Q: What is the target, and what kind of site does it offer?

A: It is acyl carrier protein, which carries growing fatty acid chains. The site is mostly helical, with hydrophobic side chains surrounded by acidic ones.

Q: The target sequence is MLEQIKKMVADNLGVEESKITENASFKDDLGADSLDLFELTMALEDEYGIEIPSEDLEKIVTVGDVVEYVNAHKE

The starting design, an 80-residue minibinder, is SSEIERREREIFERLFRERQKPGGPSLRELAREAYREAVRRGGSRREVRRAIREAVREMRRELRAEAREILREELREELQ

Co-folded model of the target and the binder:
């Protein structure tokens, strides 16, 4: 799970996978803007067959937050 | 400079938040319209995803351009 999500983050944000850790903040550590996060969200929703409401997105700050969310909501 | 870049990013994020308010085009509406257009044309899921990505890219360009104009005006006022 974590490794697959790291690859998706790297692909969508154009960052090296080696810089992506579970505690890495999308905005502060990986340089993502809000549009980058929206686009990543759409990729995650398509890959895992989930829907992430806007209020839940506001609580997702780190790569680890995505892993927890996907684990809790994927089929 | 990093300070100028930081200020531009702050303005960009403010403009993004303002676009999420009722009464203006939102990113979700742009994505939904791109999705419907691609489906009407018989497009695949890959083509739908590409259409959404293109809409996001266009929004980023618009917000960046607007942020730069706002920053230029702020800097001009600071030099008075």
């Amino acid at each position: 799970m974590l490794e697959q999500i790291k690859k998706m983050v790297a692909d969508n944000l154009g960052v090296e996978e080696s810089k992506i850790t579970e505690n890495a903040s999308f905005k502060d550590d990986l340089g993502a803007d809000s549009l980058d996060l929206f686009e990543l969200t759409m990729a995650l929703e398509d890959e895992y067959g989930i829907e992430i409401p806007s209020e839940d997105l506001e609580k997702i700050v780190t790569v680890g937050d995505v892993v927890e969310y996907v684990n809790a909501h994927k089929e | 400079s990093s300070e100028i870049e930081r200020r531009e990013r702050e303005i960009f994020e403010r403009l993004f938040r303002e676009r999420q308010k009722p009464g203006g085009p939102s990113l979700r509406e742009l994505a939904r319209e791109a999705y419907r257009e691609a489906v009407r044309r018989g497009g695949s899921r890959r083509e739908v995803r590409r259409a959404i990505r293109e809409a996001v890219r266009e929004m980023r360009r618009e917000l960046r351009a607007e942020a730069r104009e706002i920053l230029r005006e702020e800097l001009r006022e600071e030099l008075q």

How do they meet?

A: The binder's three helices cover target L35, F38 and M42, while its arginines pair with target D33, D36, E39 and D46. Every structure and outcome here is a computed prediction, with no experiment behind it.

Q: What does R76L do, in binder helix 3?

A: It is predicted to be harmless. Neither arginine nor leucine makes lasting contact with the target from here. The starting design remains the current lead.

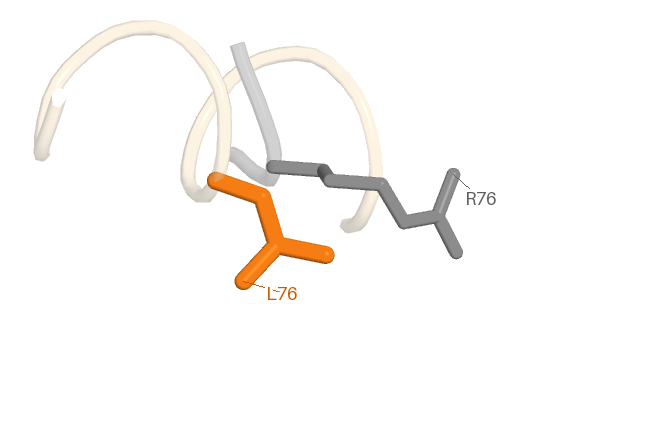
R76L, with the old binder overlaid on the new pose and no target residue near enough to draw; close-ups show old side chains gray, new ones orange and target residues blue. Each close-up shows one of several predicted models, with close polar atoms joined by dashes; the discussion ignores those that don't recur across predictions.

Q: What about Q20M in helix 1 with Y35K in helix 2?

A: The modelled interface improves. Neither old residue engages the target steadily, but M20 lies against target F38 and S54, and K35 forms a salt bridge with target D46. A flexible hydrophobic chain suits the aromatic ring and a positive charge suits the acid, so either may contribute. Both are carried forward.

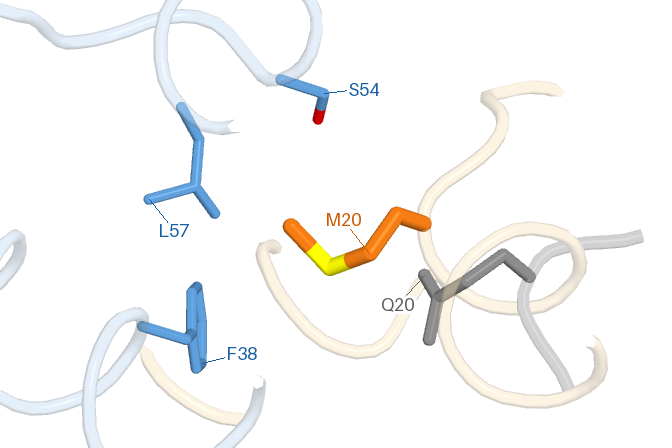
Q20M with target F38, S54 and L57.

Q: And E13M in helix 1 with A31F in helix 2?

A: The modelled interface deteriorates sharply, and the binder has no reliable placement. In the current lead, E13 pairs with target K27 and hydrogen-bonds to S34, while A31 nestles against target F38 and M42. Methionine cannot reproduce those polar bonds, and phenylalanine may be too bulky.

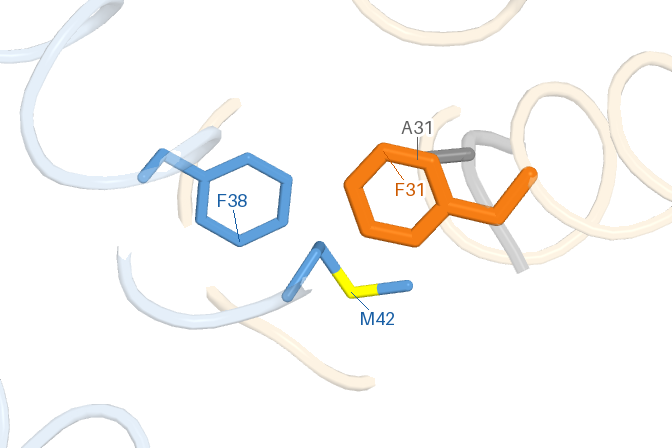
A31F with target F38 and M42.

Q: How does a mutant with A31V, R32F and V56W fare?

A: It is predicted to be very harmful, again leaving the pose uncertain. In the current lead, binder A31 meets target F38 and M42, R32 pairs with E45, and V56 in helix 3 rests against L35 and E39. Enlarging two small interface residues may hold the proteins apart, though the lost charge could also matter.

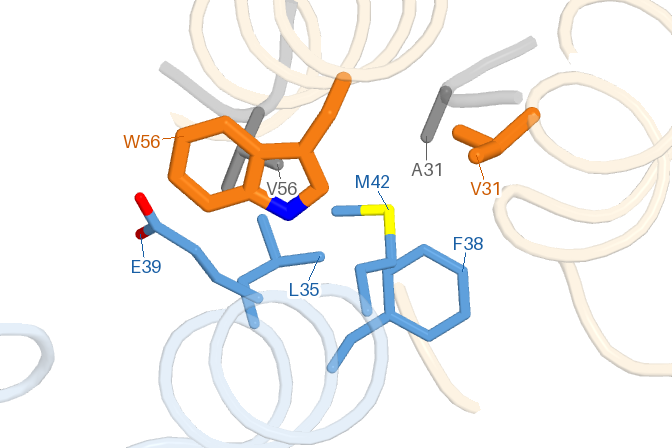
V56W and A31V with target L35, F38, E39 and M42.

Q: What about R41A, in helix 2?

A: The modelled interface is essentially unchanged. The position has no regular partner on the target before or after, and the current lead stands.

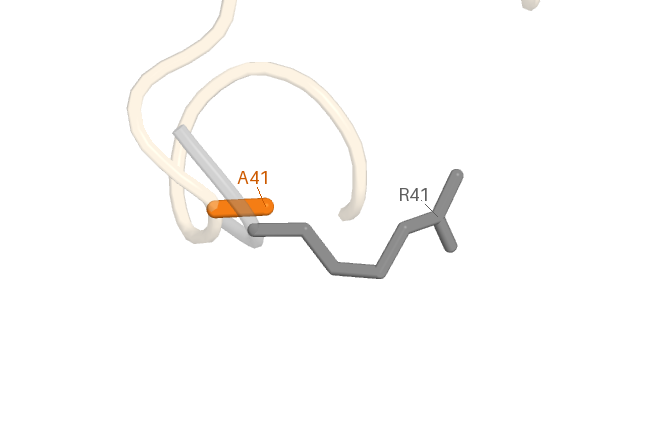
R41A, with no target residue close enough to draw.

Q: What comes of G24P in a loop and L27F in helix 2?

A: This pair is predicted to be helpful, and joins the current lead. Binder L27 only grazes target L35 and F38, whereas the larger F27 settles against L35. Binder M59 also reaches L35, although R32 loses its salt bridge. Position 24 stays off the target, but proline might stiffen the loop, so the credit cannot be assigned.

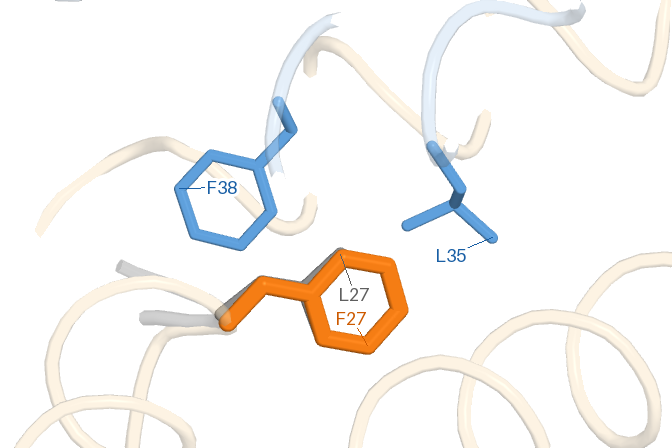
L27F with target L35 and F38.

Q: Suppose M20Q, L30K and K35R come together?

A: The modelled interface deteriorates. Binder Q20 gives up methionine's contact with target F38 and only brushes S54, and F27 leaves target L35. Position 30 makes no steady contact either way. R35 keeps the bridge to target D46 and adds E45 and M42, so the extra charge pairing apparently fails to offset the lost hydrophobic cover.

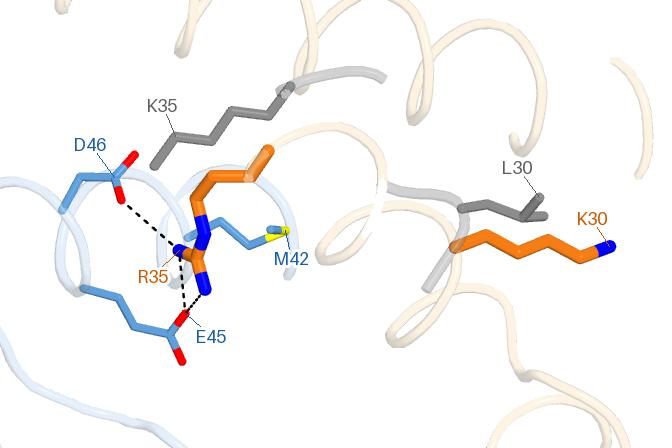
K35R and L30K with target M42, E45 and D46.

Q: What about E13M, R17L and R64Q?

A: Together they are predicted to be strongly harmful. Binder M13 still touches target S34, but the hydrogen bond and the bridge to K27 are gone. R17 only skims target E58, L17 makes no lasting contact, and position 64 stays clear throughout. Losing E13's polar bonds is the likeliest cause, though it is not isolated.

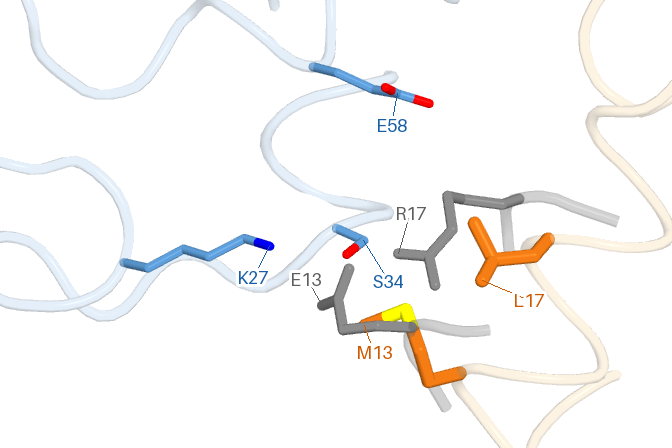
E13M and R17L with target K27, S34 and E58.

Q: And A31R, R32L and R60H?

A: The modelled interface deteriorates, and the pose shifts. Binder R31 keeps alanine's contact with target F38 and reaches E45 and the I52 backbone, but leaves M42. L32 loses arginine's faint touch on target E51. In helix 3, H60 hydrogen-bonds to target D33 and E39 in place of R60's salt bridges to D33 and D36; histidine, being mostly neutral, probably suits these acids less. Binder F16 and M20 also come off target F38.

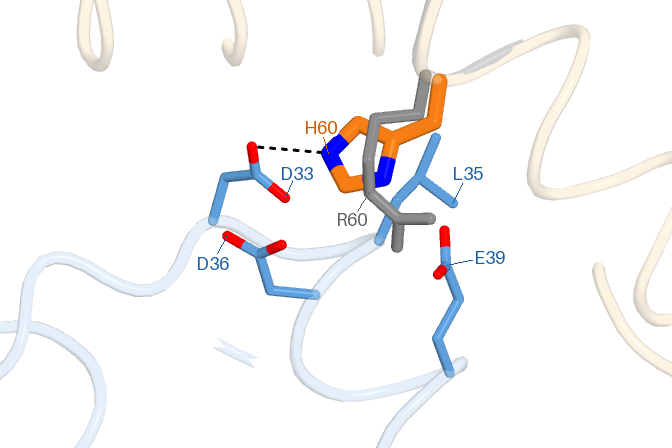
R60H with target D33, L35, D36 and E39, the old binder overlaid on the new pose.

Q: What happens with R17Q and R28M?

A: They are predicted to be harmless, and the current lead stays. Position 17 remains marginal. In helix 2, R28 lies against target F38, pairs with E45 and hydrogen-bonds to the I52 backbone. M28 keeps F38 and adds M42, while binder R32 takes over both polar bonds, which may cushion the change.

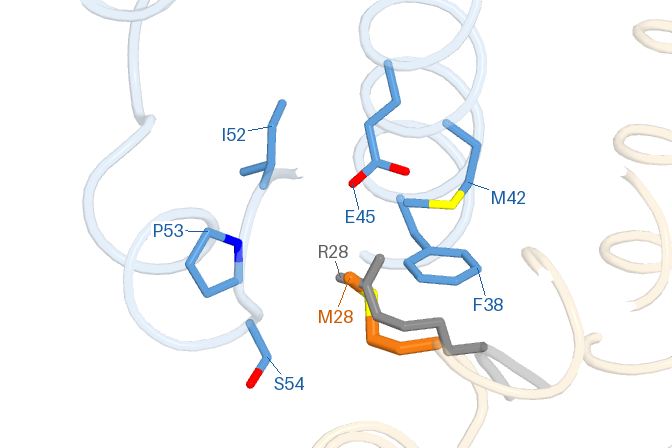
R28M with target F38, M42, E45, I52, P53 and S54.

Q: How about E13H with R60K?

A: The prediction is that this mutant is harmful. Binder H13 hydrogen-bonds to target S34 and E58 but lacks glutamate's bridge to K27. K60 preserves arginine's contacts with target D33, D36 and L35. That points tentatively to position 13, although lysine may not fully match arginine's broad charged group.

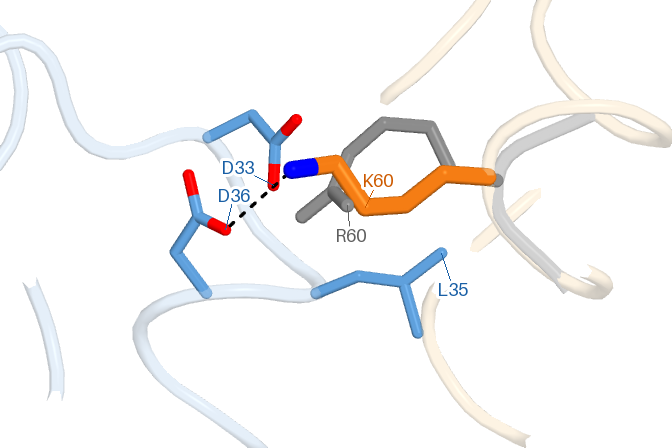
R60K with target D33, L35 and D36.

Q: And E13P with R28A?

A: The modelled interface deteriorates severely, with no dependable pose. Proline removes the groups that bond to target K27 and S34, and may distort helix 1. Alanine is probably too short to replace R28 against target F38, E45 and I52.

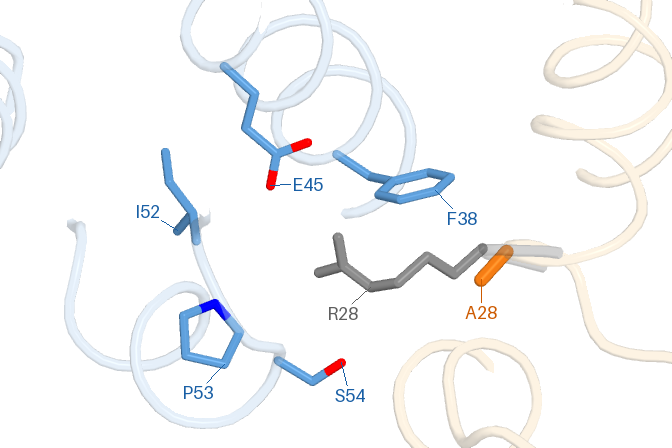
R28A with target F38, E45, I52, P53 and S54, the mutant overlaid on the earlier design's pose.

Q: What do R28W and A31W do?

A: They are predicted to be very harmful. Binder W28 meets target F38, T41 and L57 but loses arginine's polar bonds, and W31 keeps F38 while losing M42. The pose shifts and binder F16 leaves F38, suggesting that the large rings crowd this patch.

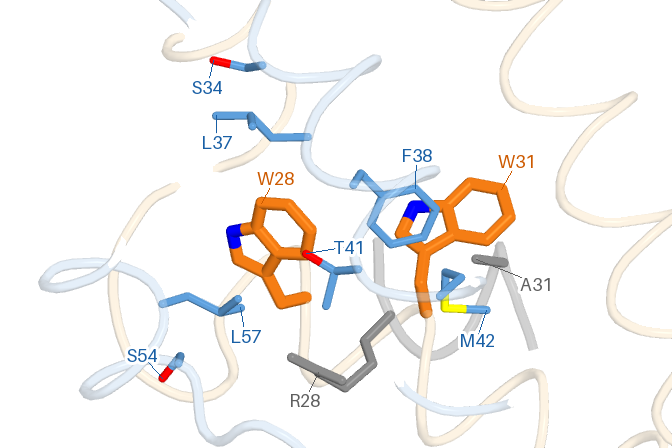
R28W and A31W with target S34, L37, F38, T41, M42, S54 and L57.

Q: What about L63M, in helix 3?

A: The modelled interface deteriorates. Yet methionine sits against target L35, which leucine hardly reaches, and binder F12 and F27 gain hydrophobic contacts too. The contacts do not explain this result.

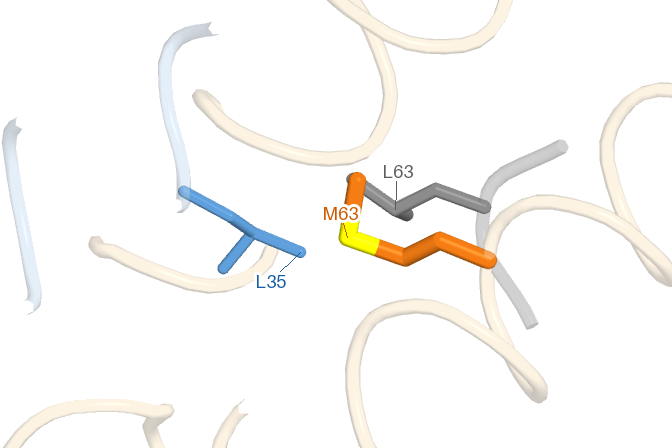
L63M with target L35.

Q: How do E33R, I52V and R64E fare together?

A: The modelled interface improves, and all three enter the current lead. In helix 3, V52 touches target M42 as isoleucine does, while binder positions 33 and 64 have no steady partner before or after. Binder F12 gains target L35, E13 gains a bond to the S34 backbone, and F27 moves from L35 to F38. The smaller valine may let the helices settle, but no substitution is tested alone.

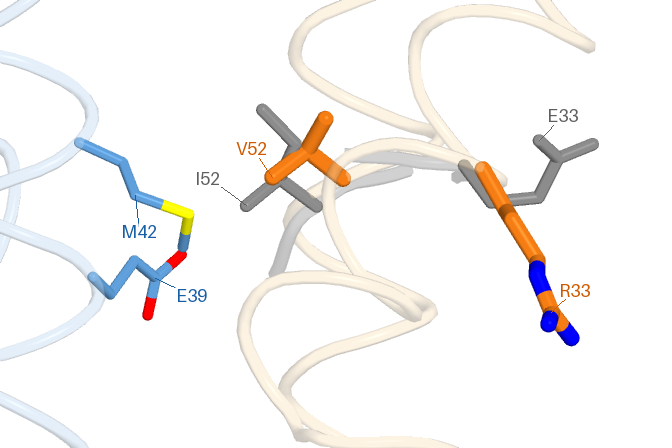
I52V and E33R with target E39 and M42.

Q: And F16N in helix 1 with R28T?

A: This combination is predicted to be severely harmful. Binder F16 covers target S34, L35 and F38, whereas N16 only brushes the first two. T28 scarcely reaches target F38 and S54 and loses arginine's polar bonds. Short polar side chains probably leave the hydrophobic patch poorly covered.

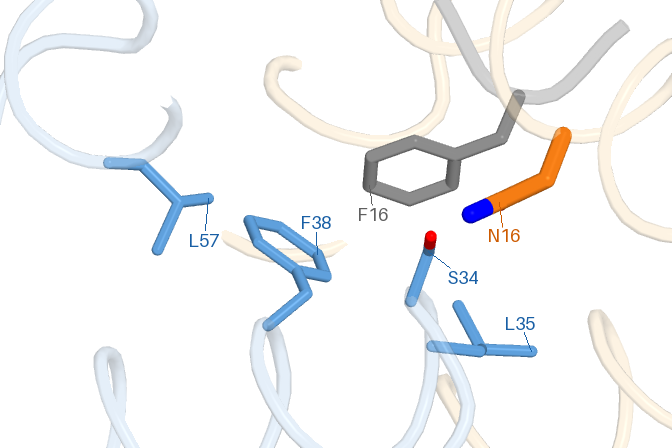
F16N with target S34, L35, F38 and L57.

Q: What does R32L do alone, in helix 2?

A: It is predicted to be helpful, and is kept. In the current lead R32 has no steady partner, whereas leucine lies against target M42, a good hydrophobic match. Binder F16 also reaches target L57 and V56 reaches F38, though F27 leaves F38. The earlier setback involving R32L may therefore stem from A31R, R60H or the different background.

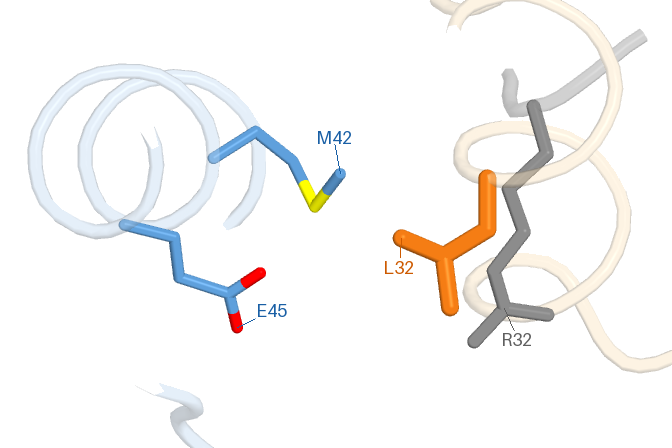
R32L with target M42 and E45.

Q: Which design is best overall?

A: That mutant, which carries Q20M, G24P, L27F, R32L, E33R, Y35K, I52V and R64E. Its modelled interface is greatly improved over the start and is predicted with confidence.

Its sequence is SSEIERREREIFERLFRERMKPGPPSFRELALRAKREAVRRGGSRREVRRAVREAVREMRRELEAEAREILREELREELQ

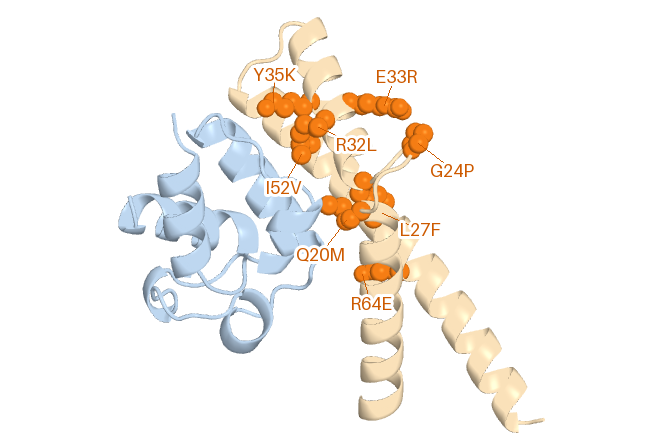
The final complex, with the target pale blue, the binder pale orange and side chains differing from the start as orange spheres.

Q: What does this target want from a binder?

A: The predictions favor hydrophobic cover over target L35, F38 and M42, supplied by aromatic F12 and F16, flexible M20 and M59, leucine at 32, and compact A31, V52 and V56. Around it they favor complementary charges: binder R60 for target D33 and D36, R53 for E39, R28 for E45, and K35, R45 and R49 for D46. Binder E13 is the acidic exception, serving target K27 and S34.

They disfavor mutants that replace E13, enlarge A31 or V56, put short side chains at 16 and 28, or swap L63 for methionine. Most of those changes come in combinations, so their individual costs remain uncertain.